Interviewer: The target is a ribonuclease H protein of the At1g65750 family, from Cajanus cajan.

Target sequence: MISATTYGLNQQSQVGEVNYSSRLNWMKPPEGILKLNCDGALSRENMASCGGVIQDSDGRFVVAFTGKLGMCSILKSELWAILHGLRILVNRNLGRQVIIESDSFTAVRLVNKGCFGSHPYFDLVQEIRELSNQFSLFSFYHILREVNLVAAILAKRRMVLEEDFFVYESPPSFIYHLLLAYNSAFLSIY

Starting binder: MTKEERREARRLVAEILRTEDPERRKELSDELFERFGIDAEGLDERIRMTAVRLLGKLLEKMEKQ

In silico complex, binder last:
């Protein structure tokens, strides 16, 4: 497996902290690459949830999800959002090249660098890293919360169904116009 | 969105952006989000205002087309 591609490295390698941490606009992924934006959330009752959205290189909606996680830390919820997004990509055979963005600096570091076996989230981090091996391109970046708004809204969305996890096959109304606004090219929406 | 709905949304965005009182700003942005069907419950003011600005840019693009 080739570990580096010009897409991920060129986007981030030259500008470091400024390009990586201070971007104010969501950017479409390069052609042939999917982008997963994910986030976790805690309710007023400290119940955790997660959510994410996958968009293609034209900025078109591919799929989104939300999930209830019960009582857990915000960091764990953010790691679960990543894992759920990757599972959807693999299980639905949507693509083998992904850029993942999160507003959790800690989650980004844990996934990119790994952690010791004594870390409380070692198993979850390891599962994410093992699943990443199924991708020919896997890049994971920290972004500002302002760039991650759709994922944040999905993470806070409470499901009314029995299921703890729900997948949106088309853009739900509560994020539709924000998805359009993020895209520099006008989206054609199903 | 109809032309009238876009016009109303543009007026509301403009009012939100010129409002300095945080409580009044939240009331106006809640109205905007409700009209778009956006669920902004629990989002802080910084993120809410980012959404308002993004919707404003979207409305500008729709006007030019």

Designer: All structures and binding effects here are computed, not measured.

Interviewer: How does the binder mutation p.Leu58Ile, in helix 3, compare with the start in predicted affinity?

Designer: The start has no reliable placement on the target, so Leu58 has no identifiable partners. The variant falls short and is also unplaced. Isoleucine branches near the backbone, which may suit the helix less.

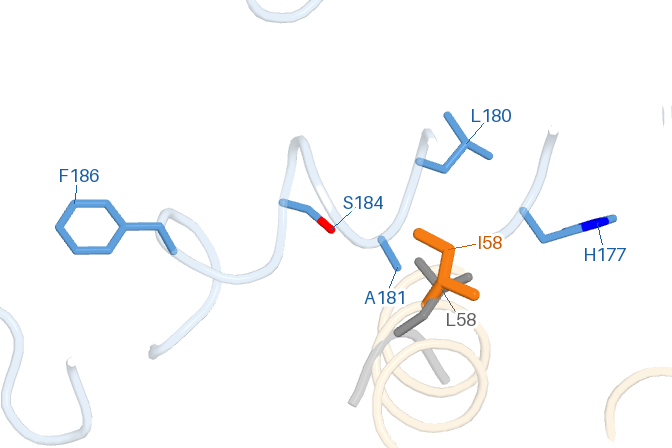
Binder p.Leu58Ile near target His177, Leu180 and Ala181, with the old side chain gray, the new one orange and target residues blue. These views use one predicted model apiece and draw its polar contacts as dashes; the text goes by what most predictions agree on, which may be fewer bonds.

Interviewer: For p.Ala51Pro, in the same helix, which way does predicted binding move?

Designer: Downward, with docking still uncertain. Proline tends to break helices, so this position may need a helix-friendly residue.

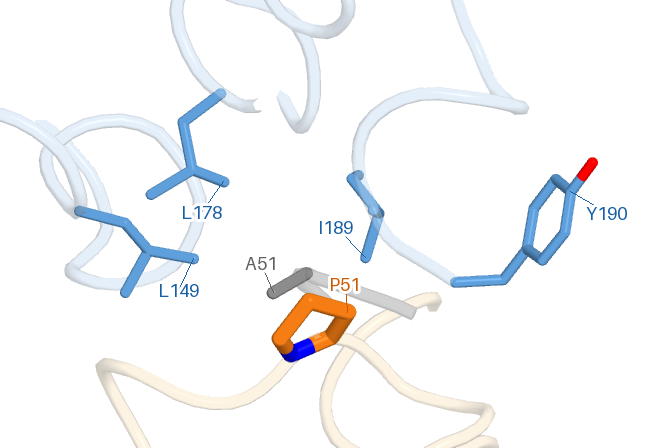
Binder p.Ala51Pro near target Leu149 and Leu178.

Interviewer: Would I regret ordering p.Leu43Met, in the loop before helix 3?

Designer: Not really; predicted binding is about unchanged, and Leu43 stays. Neither version docks convincingly, but both side chains are hydrophobic and similar in size.

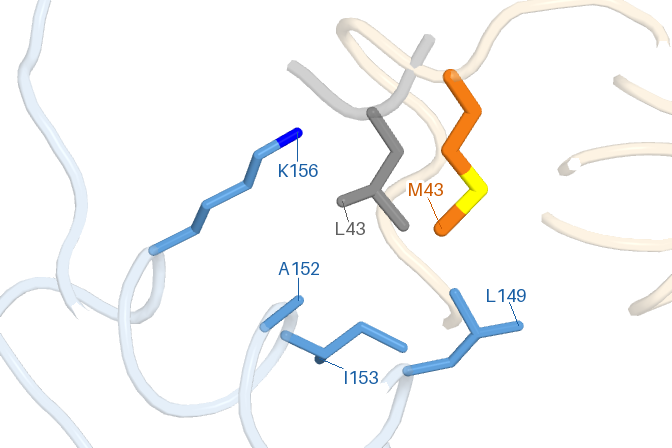
Binder p.Leu43Met near target Leu149, Ala152, Ile153 and Lys156.

Interviewer: How does p.Phe36Trp, in that loop, compare?

Designer: It is predicted to bind less well. The larger ring may be harder to accommodate, though neither residue has dependable contacts.

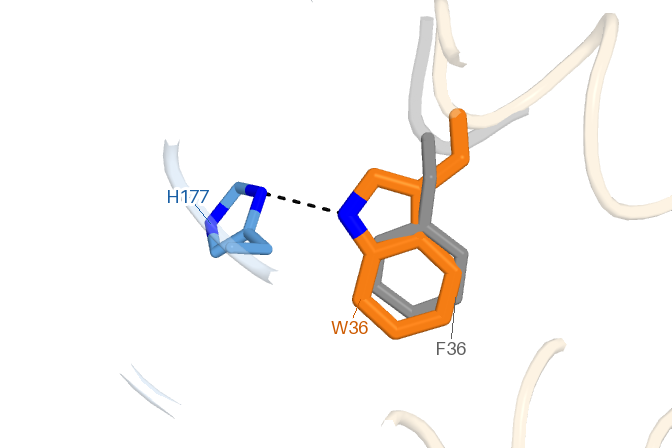
Binder p.Phe36Trp near target His177.

Interviewer: Which direction for p.Glu41Pro/p.Leu43Val/p.Ile47Arg/p.Leu55Tyr, spanning the loop and helix 3?

Designer: Downward in the prediction, with no settled placement before or after. Replacing hydrophobic helix residues with more polar ones may hurt, but no mutation is isolated.

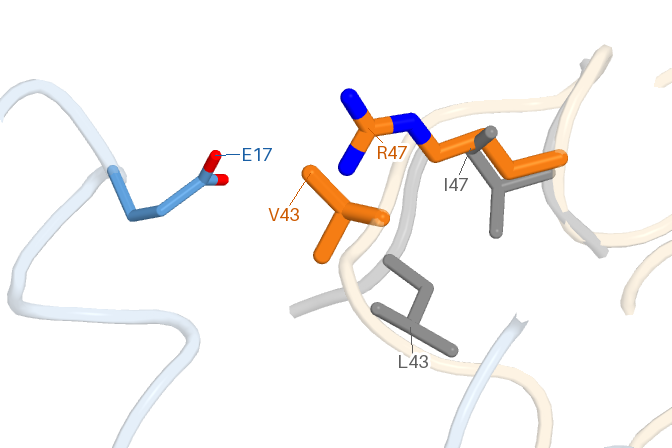
Binder p.Ile47Arg and p.Leu43Val near target Glu17, with the old binder laid onto the new pose.

Interviewer: Would I regret p.Phe36His/p.Arg46Lys/p.Leu54Glu/p.Lys61Pro, across the same region?

Designer: Probably; modelled binding gets worse, and contacts remain unknown. A charge replacing leucine and a proline in helix 3 are both plausible causes.

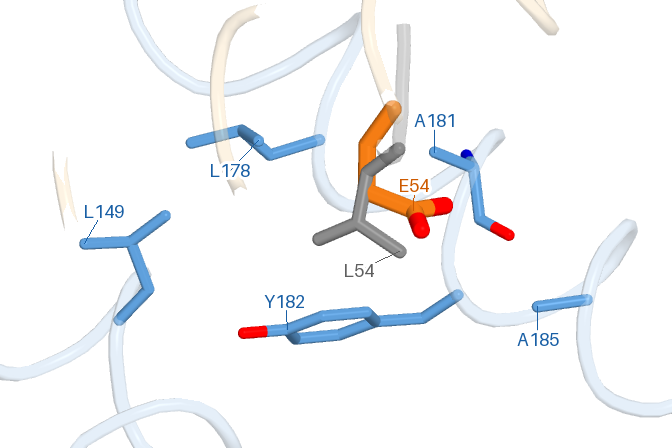
Binder p.Leu54Glu near target Leu178, Ala181 and Tyr182.

Interviewer: How does p.Phe36Leu/p.Ile38Asn/p.Arg46Lys/p.Leu54Val compare?

Designer: It falls short in predicted affinity. These loop and helix mutations shed hydrophobic surface overall, which may matter, but there is no trustworthy complex to check.

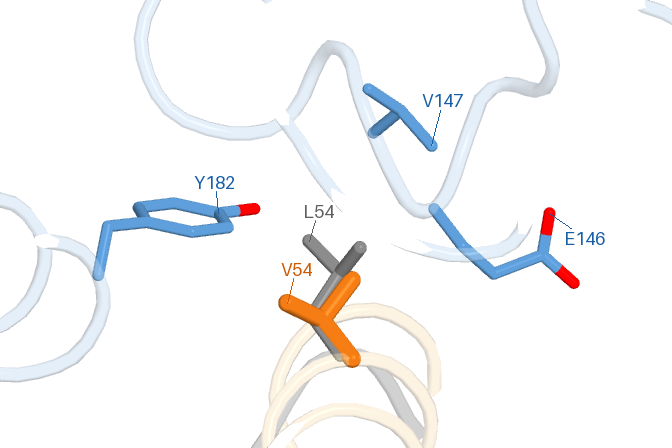
Binder p.Leu54Val near target Glu146, Val147 and Tyr182, with the old binder laid onto the new pose.

Interviewer: Which direction for p.Ile38Tyr alone, in the loop?

Designer: Predicted binding deteriorates. Docking is unresolved with either residue, so I can only suggest that the position prefers something compact and nonpolar.

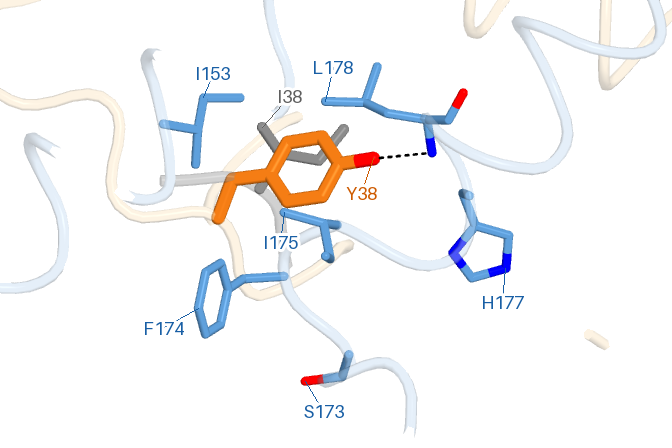
Binder p.Ile38Tyr near target Ile153, Phe174 and Leu178.

Interviewer: Would I regret p.Ala51Glu, in helix 3?

Designer: Probably; expected binding worsens, still without a credible placement. Glutamate suits helices, so taken with proline, this suggests the position needs small size as well. The start remains the best design so far.

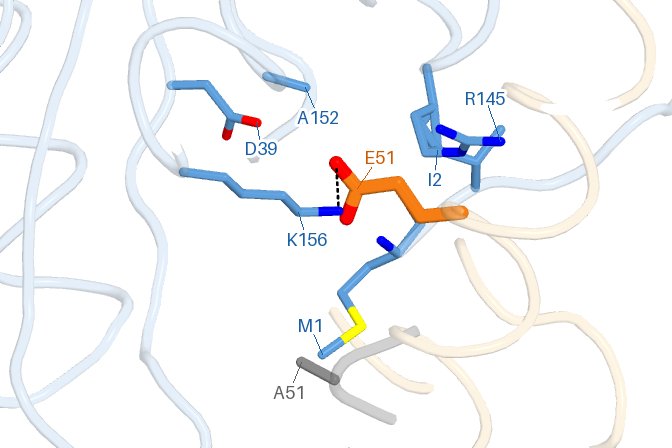
Binder p.Ala51Glu near target Arg145, Ala152 and Lys156, with the old binder laid onto the new pose.

Interviewer: How does p.Arg35Ile, in helix 2, compare?

Designer: Arg35 has no assignable partners. The variant outperforms the start by a large predicted margin and is carried forward. The binder now has a defined placement, yet Ile35 makes no lasting target contact. Contacts don't explain the gain; isoleucine may help organize the neighboring loop.

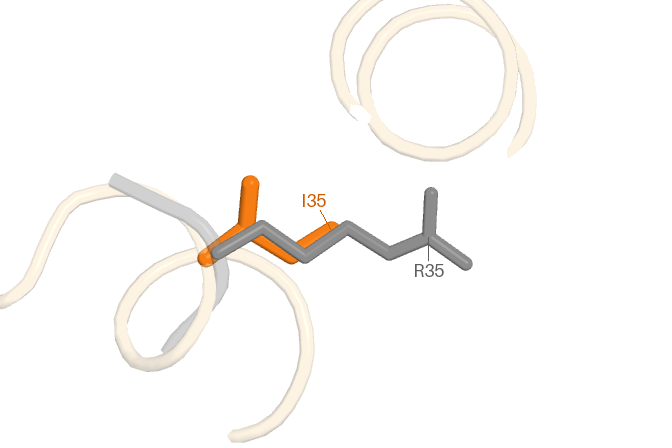
Binder p.Arg35Ile, with no target residue close enough to draw.

Interviewer: On that design, which direction for p.Ile38Val?

Designer: Ile38 rests against target Leu178. Predicted binding goes upward, and the mutation is kept. Val38 holds that contact, while the backbone of binder Phe36 gains a hydrogen bond to target His177. Binder Asp39 adds a salt bridge to target Arg157 and a backbone-to-backbone hydrogen bond with target Phe174. A smaller nonpolar side chain probably lets the loop settle closer, consistent with the tyrosine result.

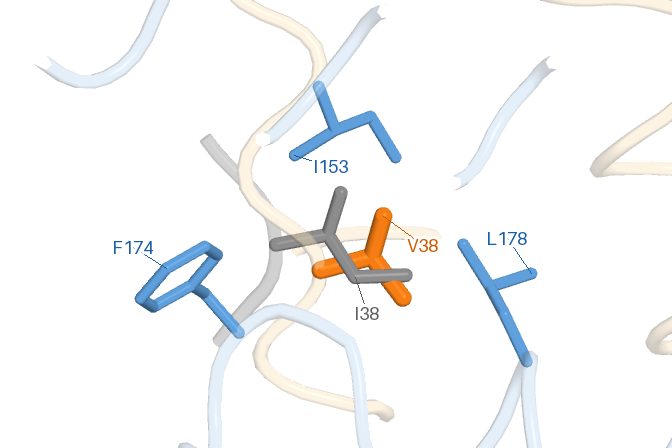
Binder p.Ile38Val near target Ile153, Phe174 and Leu178.

Interviewer: Would I regret p.Ile47Leu, in helix 3?

Designer: Ile47 lies against target Arg145 and Leu149. You shouldn't; predicted binding improves, and Leu47 is carried forward. It keeps both partners, while binder Leu43 trades target Ala152 for Leu149, and binder Thr50 loses its contact with that leucine. Leucine's shape may seat the helix better on this hydrophobic patch.

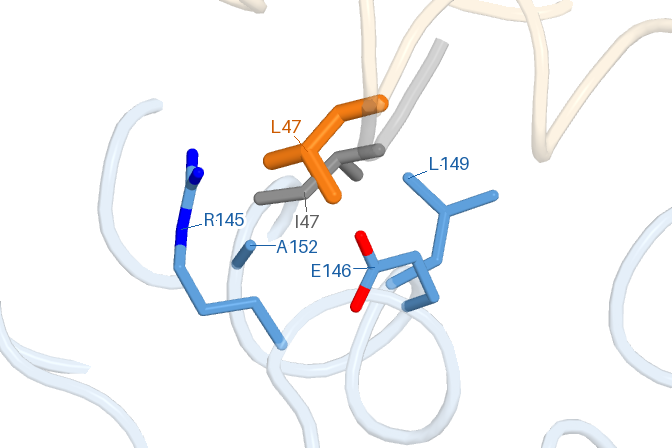
Binder p.Ile47Leu near target Arg145, Glu146, Leu149 and Ala152.

Interviewer: How does p.Glu20Lys compare with the best design so far?

Designer: Glu20, in the loop after helix 1, has no persistent target contact. The variant matches closely in predicted affinity and is set aside. Lys20 has no partner either, which probably explains why reversing the charge matters little.

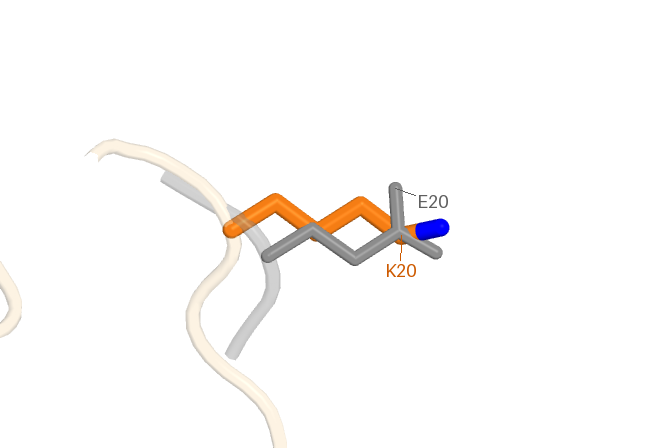
Binder p.Glu20Lys, with no target residue close enough to draw.

Interviewer: Which direction for p.Glu8Arg/p.Phe36Met/p.Gly37Pro/p.Lys61Val?

Designer: Glu8, in helix 1, has no regular partner. Phe36 leans on target His177 and hydrogen-bonds to it through the backbone. Gly37 grazes target Ser173 and Phe174, and Lys61 grazes target Ala181 and Ser184.

Predicted binding goes upward, and all four are kept. Arg8 stays out of contact, and Met36 packs against His177 without the hydrogen bond. Pro37 extends its light contact to target Ile175 and His177, Val61 brushes only Ser184, and binder Leu47 now also meets target Glu146. Proline may stiffen the loop helpfully, but the credit belongs to the set.

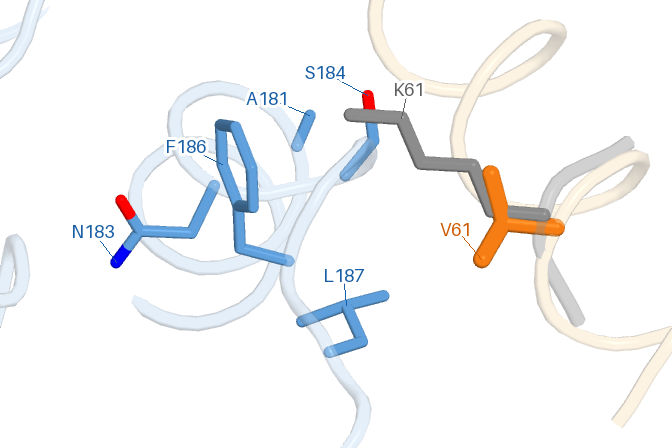
Binder p.Lys61Val near target Ala181, Ser184 and Phe186.

Interviewer: Would I regret p.Leu58Lys?

Designer: Leu58 now sits against target His177, Leu180 and Ala181. You probably would; modelled binding gets worse. Lys58 reaches the same residues but brings a charge to a largely nonpolar patch. Since isoleucine also fared worse, both leucine's shape and its hydrophobicity seem to matter.

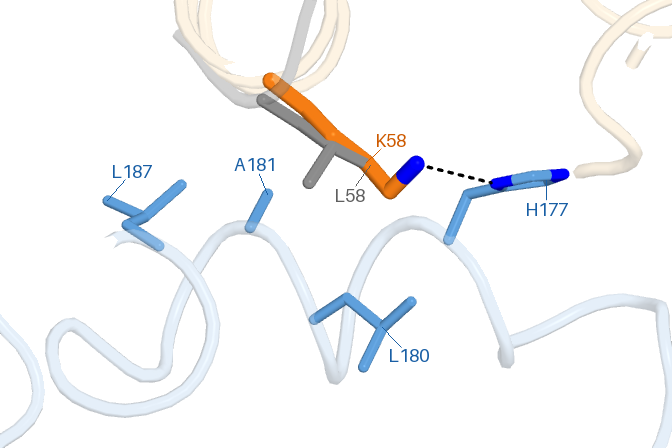
Binder p.Leu58Lys near target His177, Leu180 and Ala181.

Interviewer: How does p.Arg8Glu/p.Pro37Asp/p.Leu47Thr/p.Val61Lys compare?

Designer: Arg8 has no steady partner, Pro37 skims target residues 173 to 175 and His177, Leu47 packs against target Arg145, Glu146 and Leu149, and Val61 brushes target Ser184.

The variant falls far short in predicted affinity. Glu8 remains unengaged, and Thr47 only skims leucine's former partners. Binder Leu43 loses target Leu149, and binder Leu54 loses target Leu178 and Ala181. There are gains: Asp37 hydrogen-bonds to Ser173, Lys61 presses on Ser184, and binder Met1 and the Met36 backbone engage His177. The lost hydrophobic packing probably outweighs them, though this step cannot single out a mutation.

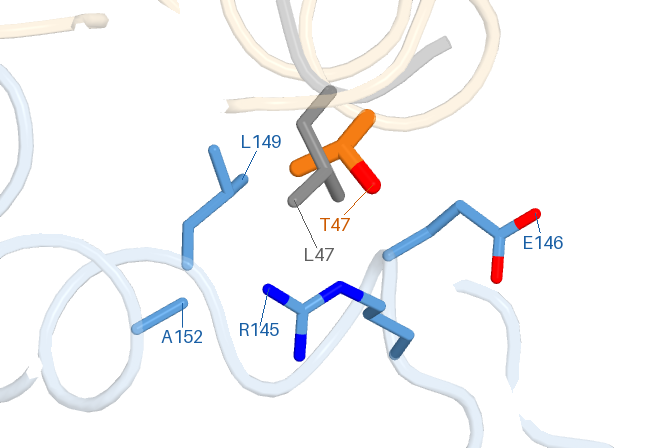
Binder p.Leu47Thr near target Arg145, Glu146, Leu149 and Ala152.

Interviewer: Which direction for p.Val38Glu/p.Asp39Ala/p.Arg46Ile/p.Ala51Ser?

Designer: Val38 contacts target Leu178, and Asp39 pairs with target Arg157 and Phe174. Arg46 forms a salt bridge with target Glu146, despite the like charge of target Arg145 nearby. Ala51 lightly touches target Leu149 and Leu178.

Predicted binding drops sharply, and the binder loses its reliable placement. Removing salt-bridging side chains while making hydrophobic contacts polar could explain it, but the effects cannot be separated.

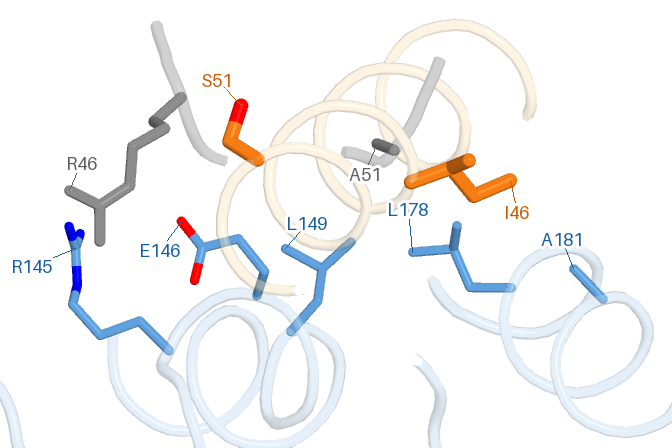
Binder p.Arg46Ile and p.Ala51Ser near target Arg145, Glu146, Leu149 and Leu178, with the variant laid onto the earlier design's pose.

Interviewer: Would I regret p.Arg6Ile, in helix 1?

Designer: Arg6 makes no sustained target contact. You wouldn't particularly; expected binding is about unchanged, and the mutation is not kept. Ile6 is equally unengaged, so the position seems to matter little.

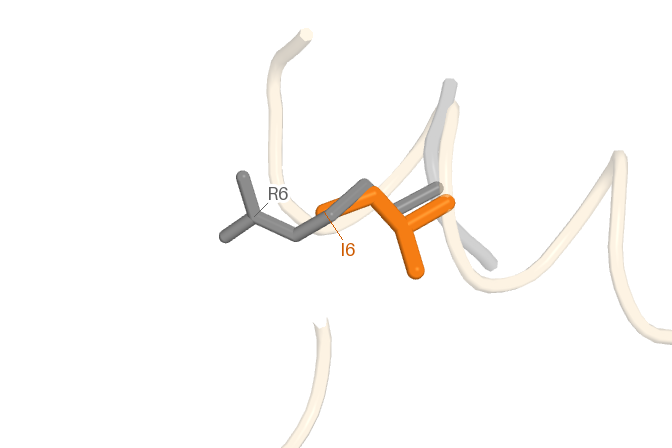
Binder p.Arg6Ile, with no target residue close enough to draw.

Interviewer: Which design is best overall?

Designer: The one carrying p.Glu8Arg/p.Arg35Ile/p.Phe36Met/p.Gly37Pro/p.Ile38Val/p.Ile47Leu/p.Lys61Val. It is predicted to bind far better than the start, with a confidently modelled interface.

Final binder: MTKEERRRARRLVAEILRTEDPERRKELSDELFEIMPVDAEGLDERLRMTAVRLLGKLLEVMEKQ

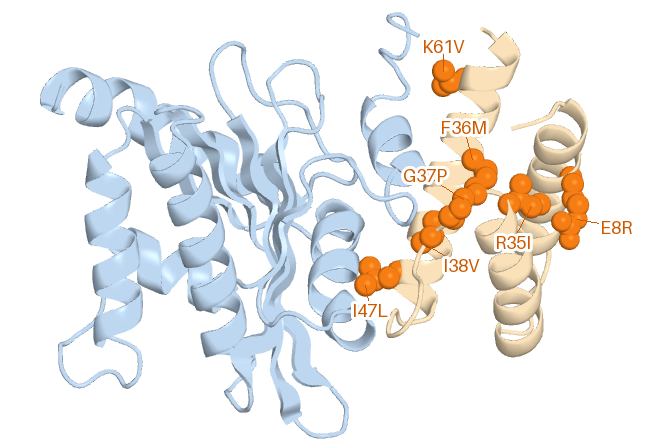
The final complex, with the target pale blue, the binder pale orange and side chains that differ from the start as orange spheres.

Interviewer: What does this target want from a binder?

Designer: The predictions favor a leucine-rich face running from the loop along helix 3. Binder Leu43 and Leu47 cover target Leu149, with Leu43 also reaching Ile153 and Lys156. Binder Leu54, Leu55 and Leu58 cover the target helix from His177 to Tyr182. In the binder's loop, compact Val38 meets target Leu178 and Met36 meets target His177. Isoleucine is favored at binder position 35, apparently indirectly.

Complementary charges border this face: binder Asp39 with target Arg157, binder Asp44 with target Arg145, and binder Arg46 with target Glu146, which binder Thr50 also touches. None of these is tested alone.

The predictions argue against proline or glutamate at binder position 51, bulky rings at 38, tryptophan at 36, and lysine or isoleucine at 58. Less certainly, since the evidence comes from combined mutations, they discourage polar replacements at 38, 47 and 54 and removal of the salt bridges.